The starting design was a 125-residue nanobody (VHH) modelled against gamma-aminobutyric acid receptor-associated protein (GABARAP), a ubiquitin-like autophagy protein.

Target sequence: MKWLYKEEHPFEKRRQEGEKIRKKYPDRVPVIVEKAAKARIGDLDKKKYLVPSDLTVGQFYFLIRKRIQLRPEDALFFFVNNVIPPTSATMGQLYQDHHEEDFFLYIAYSDESVYGA

Starting design: QVQLVETGGGLVQTGGSLRLSCKASGRTSDLILSGWFRQAPGKERDFVAKIFWKDGITTYADSVKGRFTISRDNASNMVYLLMNNLKPEDTAVYYCAATALPTLDSTEPSDYDYWGQGTQVTVSS

The predicted pose of the binder on its target:
Amino acid sequence: MKWLYKEEHPFEKRRQEGEKIRKKYPDRVPVIVEKAAKARIGDLDKKKYLVPSDLTVGQFYFLIRKRIQLRPEDALFFFVNNVIPPTSATMGQLYQDHHEEDFFLYIAYSDESVYGA
Amino acid sequence: QVQLVETGGGLVQTGGSLRLSCKASGRTSDLILSGWFRQAPGKERDFVAKIFWKDGITTYADSVKGRFTISRDNASNMVYLLMNNLKPEDTAVYYCAATALPTLDSTEPSDYDYWGQGTQVTVSS
């Protein structure tokens, strides 16, 4: 996936910011959330989030639905490294397993259950 | 959902002190971050301070560091702003704000989901 955040910010700037955030807030994780390229779903007005480590993926899913203002019938799927994460995992576990070298966790969202469709 | 109500505004002399209060009610258990903003006449809402509910970590705008203190009481769902050494430049409507999903910076009004009605603070010369 092409990440707008990576296109707009050089790697060293992202790494410095992510490292600083992790040191300042050890119980939180920095997360980039962007819409998948072909998704037919509402936009988020912000892409950088500071998420409690003990928040579950399911709870985060609910909060993002509210931010996009999705209707009950609208589908929403998350992808981390092209795979739908388990809703019972914590954001801290997801971050530990999948953060990138810039210290950010990248999450794509889509209205479809297959990444890149 | 969540309602926020500010109290404690008023008129105070330069060098004086004032404490603002913000009562959160409704579905408050989801709140992660609260803060204060202020809006002087003809200006946009500016960040003043923020506090995380769980651990009490705070951040201040440079213009208020050392003079203002944000605090919270989890039991009463209250957020406070203690303002010391007030200056005429601090004259503004002060707004309480809160969110269930903090952004990385959380210093812009668009980063907050819930807002109070505002309380006027006027600092006389």

Residues are numbered sequentially along each chain, not by an antibody scheme. All structures and outcomes were computed rather than measured, each effect coming from a comparison of predicted interfaces.

The binder's CDR3 lay along a target strand, with Pro102 and Leu104 forming backbone hydrogen bonds to target Leu50 and Lys48, respectively. Binder Leu101 and Leu104 rested on largely hydrophobic patches flanking this strand, while binder Asp111 and Asp113 paired with target Lys46 and Arg67. CDR2 met target Tyr25, Arg28 and Asp54, and CDR1 touched target Pro52.

## Mutant 1: D111K

D111K reversed the charge of binder Asp111, which formed a salt bridge with target Lys46. Applied to the starting design, it was predicted to disfavor binding strongly. The mutant could not be placed reliably on the target, plausibly because attraction to Lys46 had become repulsion.

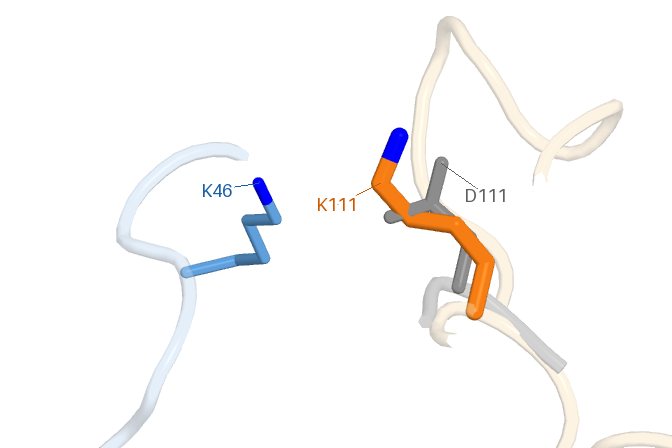
D111K beside target Lys46, with the old side chain in gray, the new one in orange and the target in blue. The close-ups each come from a single predicted structure, whose polar contacts are dashed; the text follows the consensus of the predictions, so the two can differ.

## Mutant 2: F52Q

Binder Phe52, which lay against target Tyr25 and Arg28, was replaced by glutamine. With F52Q in place, the binder was expected to hold the target far more loosely. Gln52 hydrogen-bonded to Arg28, but the ring's packing was gone, as was the salt bridge from binder Asp55 to that arginine. New polar contacts apparently could not substitute for an aromatic face.

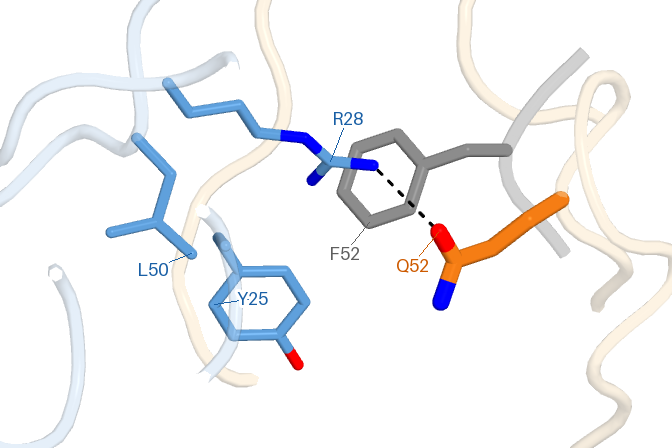
F52Q with target Tyr25, Arg28 and Leu50.

## Mutant 3: D55H

D55H replaced binder Asp55, which paired with target Arg28 but also sat near the like-charged target Asp27. Given this replacement, greatly diminished binding was predicted. No dependable pose emerged, suggesting that the salt bridge was worth more than relief from the neighboring repulsion.

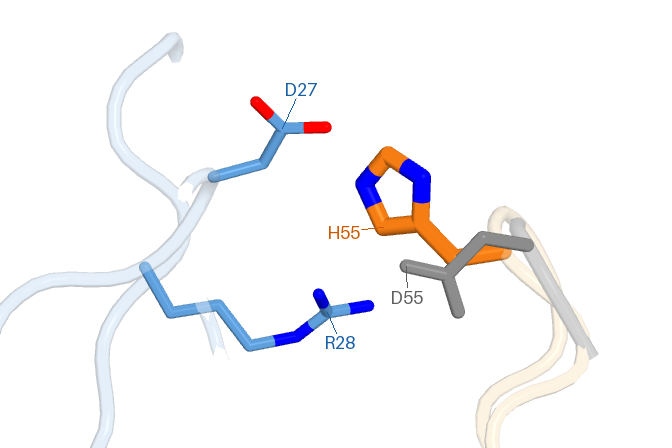
D55H laid onto the earlier design's pose, with target Asp27 and Arg28.

## Mutant 4: T103V

Binder Thr103 rested against target Lys46 and Tyr49, and T103V exchanged its hydroxyl for a methyl group. By prediction, this severely impaired binding. Val103 kept the same neighbors, but binder Thr99 lost its hydrogen bond to target Arg67, and binder Leu104 lost touch with target Phe104. The hydroxyl may have helped shape the loop, although the contacts did not establish this.

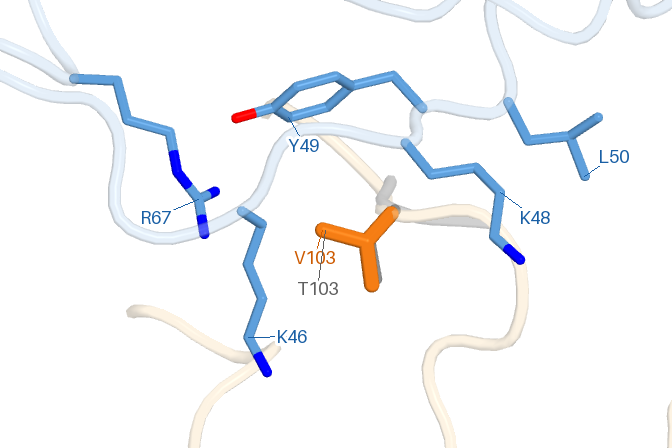
T103V with target Lys46, Tyr49 and Arg67.

## Mutant 5: L104S

L104S put serine in place of binder Leu104, which nestled among target Glu17, Ile21, Lys48, Leu50 and Phe104. Under this replacement, the modelled interface became much weaker. Ser104 touched and hydrogen-bonded to Lys48 alone, without the former backbone pairing. A small polar side chain presumably left the hydrophobic pocket unfilled.

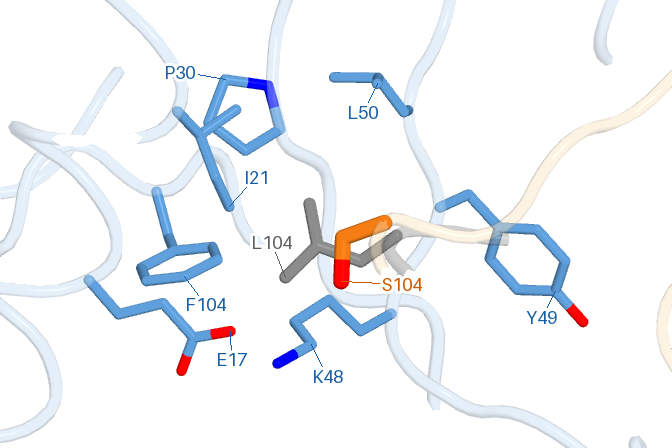
L104S among target Glu17, Ile21, Lys48, Leu50 and Phe104.

## Mutant 6: L101F

L101F enlarged binder Leu101, which contacted target Tyr49, Phe60, Leu63 and Arg67 and hydrogen-bonded to that arginine through its backbone. For the complex, this was computed to be a strongly affinity-reducing change. The binder had no well-defined placement, perhaps because the rigid ring fitted the site less readily than leucine.

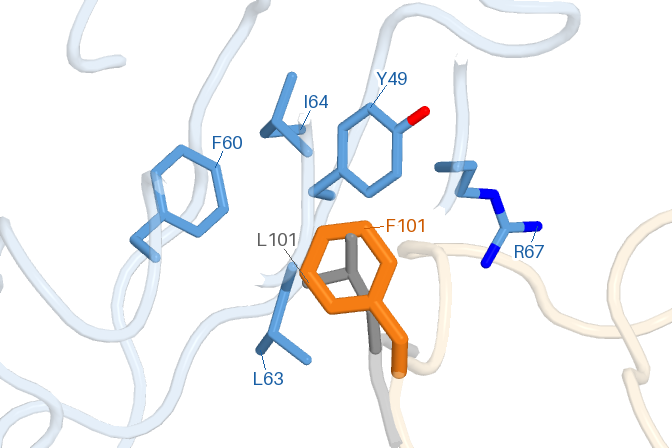
L101F with target Tyr49, Phe60, Leu63, Ile64 and Arg67.

## Mutant 7: T59S, D105Y and D111N

T59S, D105Y and D111N were made together. Binder Thr59 had grazed target Lys24 and Tyr25, binder Asp105 lay near target Glu17, and binder Asp111 paired with target Lys46. Applied to the current lead, the set was predicted to disfavor binding heavily, and no trustworthy pose resulted. Loss of the charge at position 111 would be consistent with D111K, but no single replacement could be blamed.

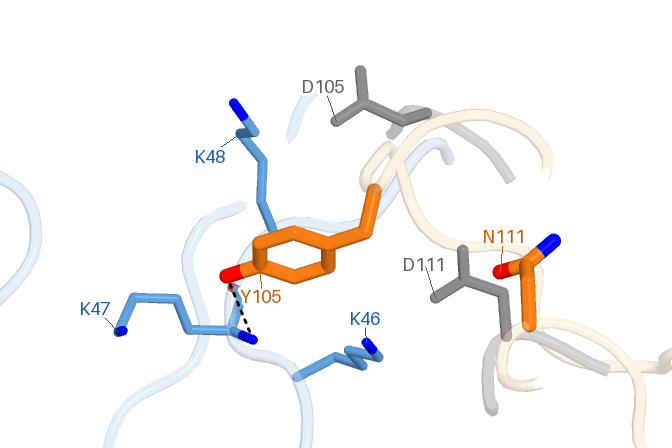
D105Y and D111N with target Lys46, Lys47 and Lys48.

## Mutant 8: F52I

F52I substituted a branched aliphatic side chain for the binder ring that lay on target Tyr25 and Arg28. Once it was introduced, the binder was expected to bind much more loosely, and the starting design remained the current lead. The mutant's position on the target was unresolved. Taken with F52Q, this suggested that the site needed a flat aromatic surface and that hydrophobicity alone was insufficient.

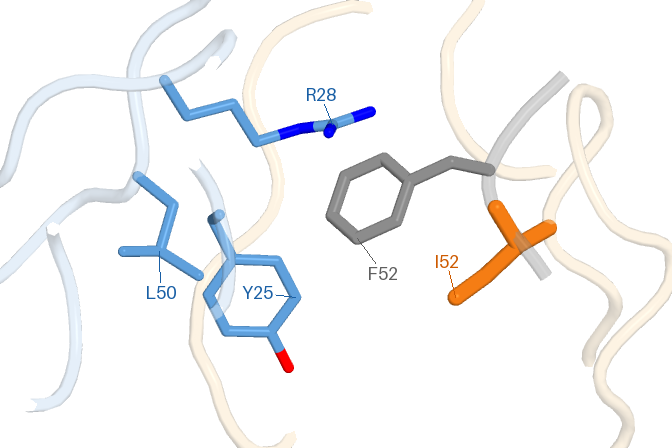
F52I with target Tyr25, Arg28 and Leu50.

## Mutant 9: A100E

Binder Ala100, which only brushed target Leu63, was replaced by glutamate. Given A100E, improved binding was predicted, and the mutant became the current lead. Glu100 packed against Leu63 and formed a salt bridge with target Lys66. Elsewhere, binder Glu108 paired with target Lys46, while binder Arg27 came near the like charge of Lys66. The gain probably arose from a longer, acidic side chain reaching a lysine that alanine could not.

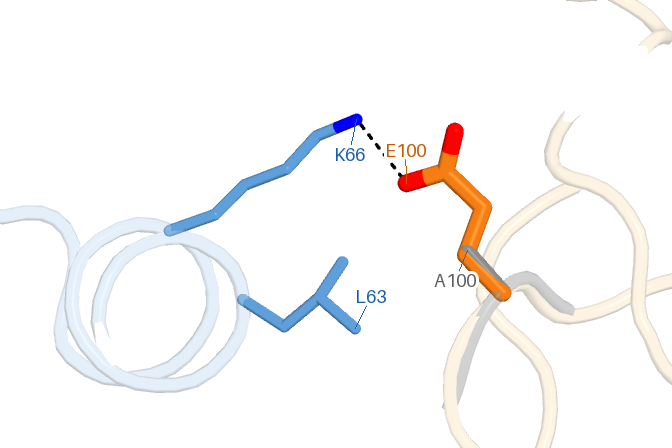
A100E with target Leu63 and Lys66.

## Mutant 10: F52W

In the lead carrying A100E, F52W replaced binder Phe52, still set against target Tyr25 and Arg28. The computation indicated that it improved binding, and it was carried forward. Trp52 kept those contacts and also reached target Leu50, and binder Arg27 no longer sat near target Lys66. The indole likely preserved the aromatic face that glutamine and isoleucine lacked while covering more surface.

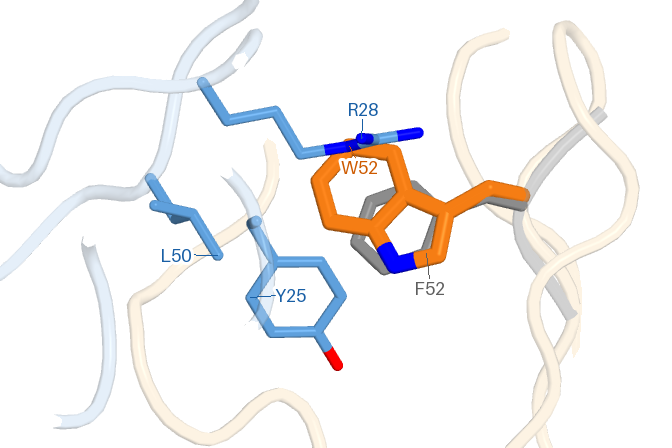
F52W with target Tyr25, Arg28 and Leu50.

## Mutant 11: L101F

L101F was repeated with A100E and F52W present, again replacing the leucine that contacted target Tyr49, Phe60, Leu63 and Arg67. Under this replacement, the predicted interface became weaker, and leucine was retained. Phe101 kept those neighbors and added target Val51 and Ile64, but binder Thr99 lost its hydrogen bond to Arg67 and binder Glu100 came away from Leu63. The ring may have gained its extra contacts by displacing the adjoining loop.

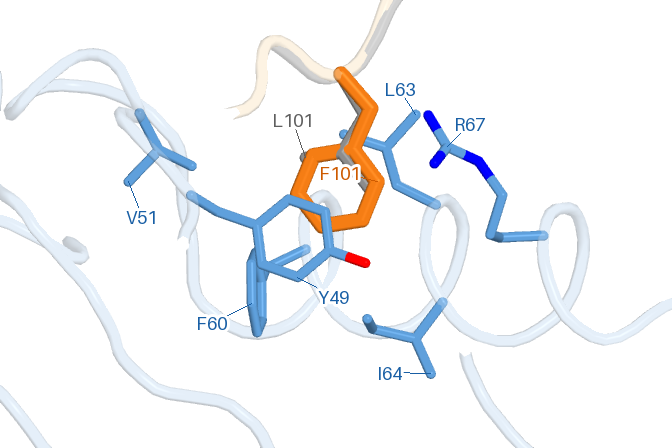
L101F with target Tyr49, Val51, Phe60, Leu63, Ile64 and Arg67.

## Mutant 12: T103R

T103R placed arginine at binder position 103, where threonine touched target Lys46 and Tyr49. In the modelled complex, this was an affinity-reducing change, and it was not kept. Arg103 retained those contacts but also pressed against target Arg67, which lost its hydrogen bonds to binder Thr99 and Leu101. A long cationic side chain was probably ill suited to this already basic surface.

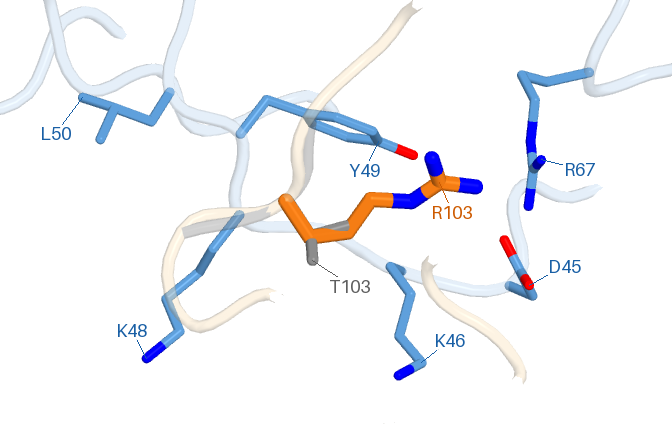
T103R with target Lys46, Tyr49 and Arg67.

## Mutant 13: I32M, K54R and D105S

I32M, K54R and D105S were made together. Binder Ile32 had touched target Pro52, binder Lys54 paired with target Asp54, and binder Asp105 lay near the like-charged target Glu17. Applied to the current lead, the set was predicted to favor binding, and all three replacements were carried forward.

Met32 contacted target Pro52 and Leu55, Arg54 kept the salt bridge while adding packing against Pro52, and Ser105 made no persistent contact. Target Arg67 now hydrogen-bonded to the backbone of binder Ser110 instead of binder Thr99 and Leu101, and binder Glu100 left target Leu63. Fuller packing and reduced repulsion could each have contributed, but their shares were not separable.

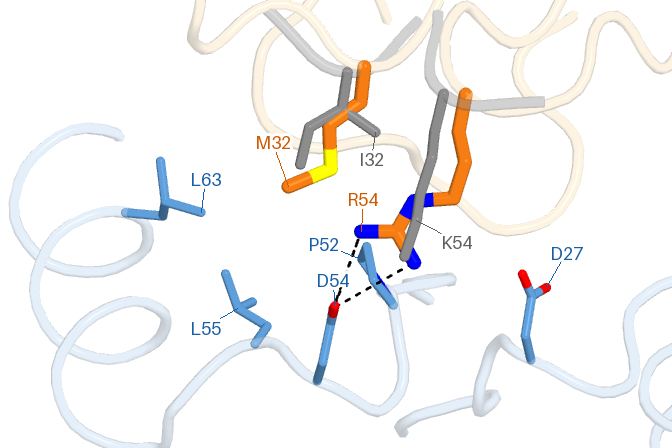
K54R and I32M with target Pro52, Asp54 and Leu55.

## Mutant 14: T103V

T103V was repeated in the updated lead, where binder Thr103 still met target Lys46 and Tyr49. With valine installed, the binder was expected to bind more loosely, so threonine stayed. Local packing was preserved, while the hydrogen bond from target Arg67 moved from the backbone of binder Ser110 back to that of binder Leu101. The contacts again offered no clear explanation, though the repeated result pointed to a role for the hydroxyl.

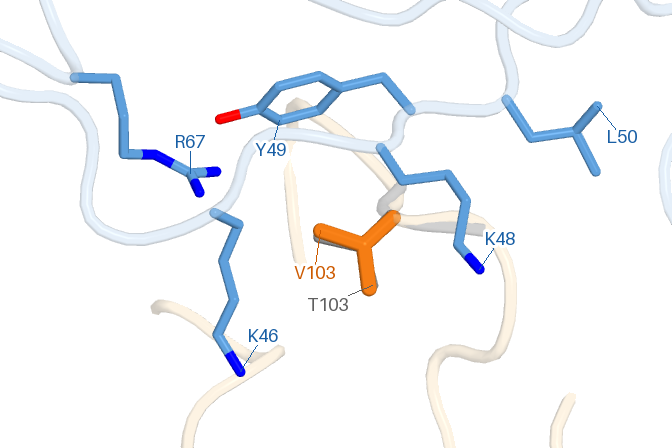
T103V with target Lys46, Lys48, Tyr49, Leu50 and Arg67.

## Mutant 15: I57V

I57V shortened binder Ile57, which leaned on target Tyr25. Given this replacement, predicted binding was essentially unaltered, and the current lead was kept. Val57 only skimmed target Tyr25 and Arg28, and the backbone hydrogen bond from binder Ser110 to target Arg67 was lost. Neither that bond nor isoleucine's extra reach appeared to matter much.

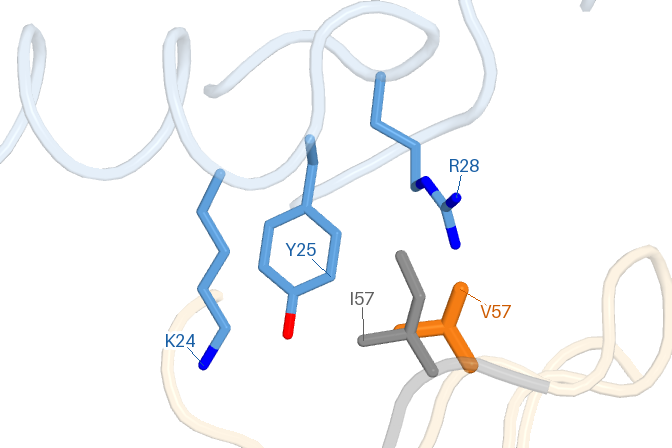
I57V with target Lys24, Tyr25 and Arg28.

## The final design and the target's preferences

The best design was mutant 13, which carried I32M, F52W, K54R, A100E and D105S. Its interface was modelled with confidence, and its predicted binding was far better than that of the starting design.

Final design: QVQLVETGGGLVQTGGSLRLSCKASGRTSDLMLSGWFRQAPGKERDFVAKIWWRDGITTYADSVKGRFTISRDNASNMVYLLMNNLKPEDTAVYYCAATELPTLSSTEPSDYDYWGQGTQVTVSS

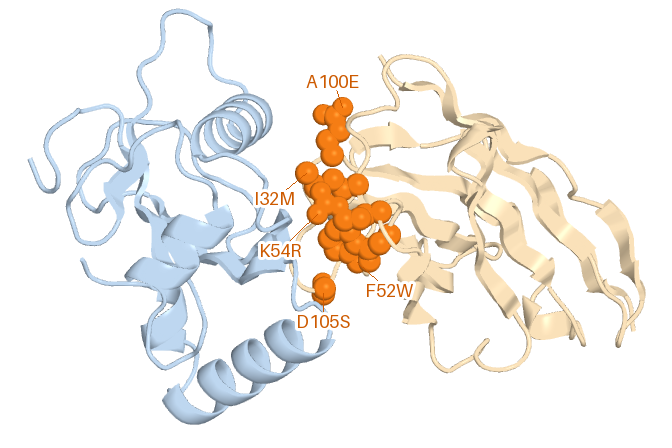
The whole final complex, with the target in pale blue, the binder in pale orange and the side chains that differ from the start as orange spheres.

The predictions favored a CDR3 paired through its backbone with target Lys48 and Leu50, and anchored by leucines at binder positions 101 and 104. The first faced target Tyr49, Phe60 and Leu63, and the second filled the pocket around target Ile21, Pro30, Leu50 and Phe104. Threonine was preferred between them at position 103. Binder position 52 called for an aromatic ring against target Tyr25 and Arg28, with tryptophan the best of those tried.

Around this core, the predictions favored acidic side chains facing the target's basic ones: binder Asp55 with target Arg28, Glu100 with Lys66, and Asp111 with Lys46. Binder Asp113 paired similarly with target Arg67 but was never varied. Binder Met32, Arg54 and Ser105 were favored as a group, and position 57 accepted isoleucine or valine.

The binder changes to avoid, by these predictions, were a non-aromatic residue at position 52, phenylalanine at 101, valine or arginine at 103, a small polar residue at 104, and loss of the negative charge at 55 or 111.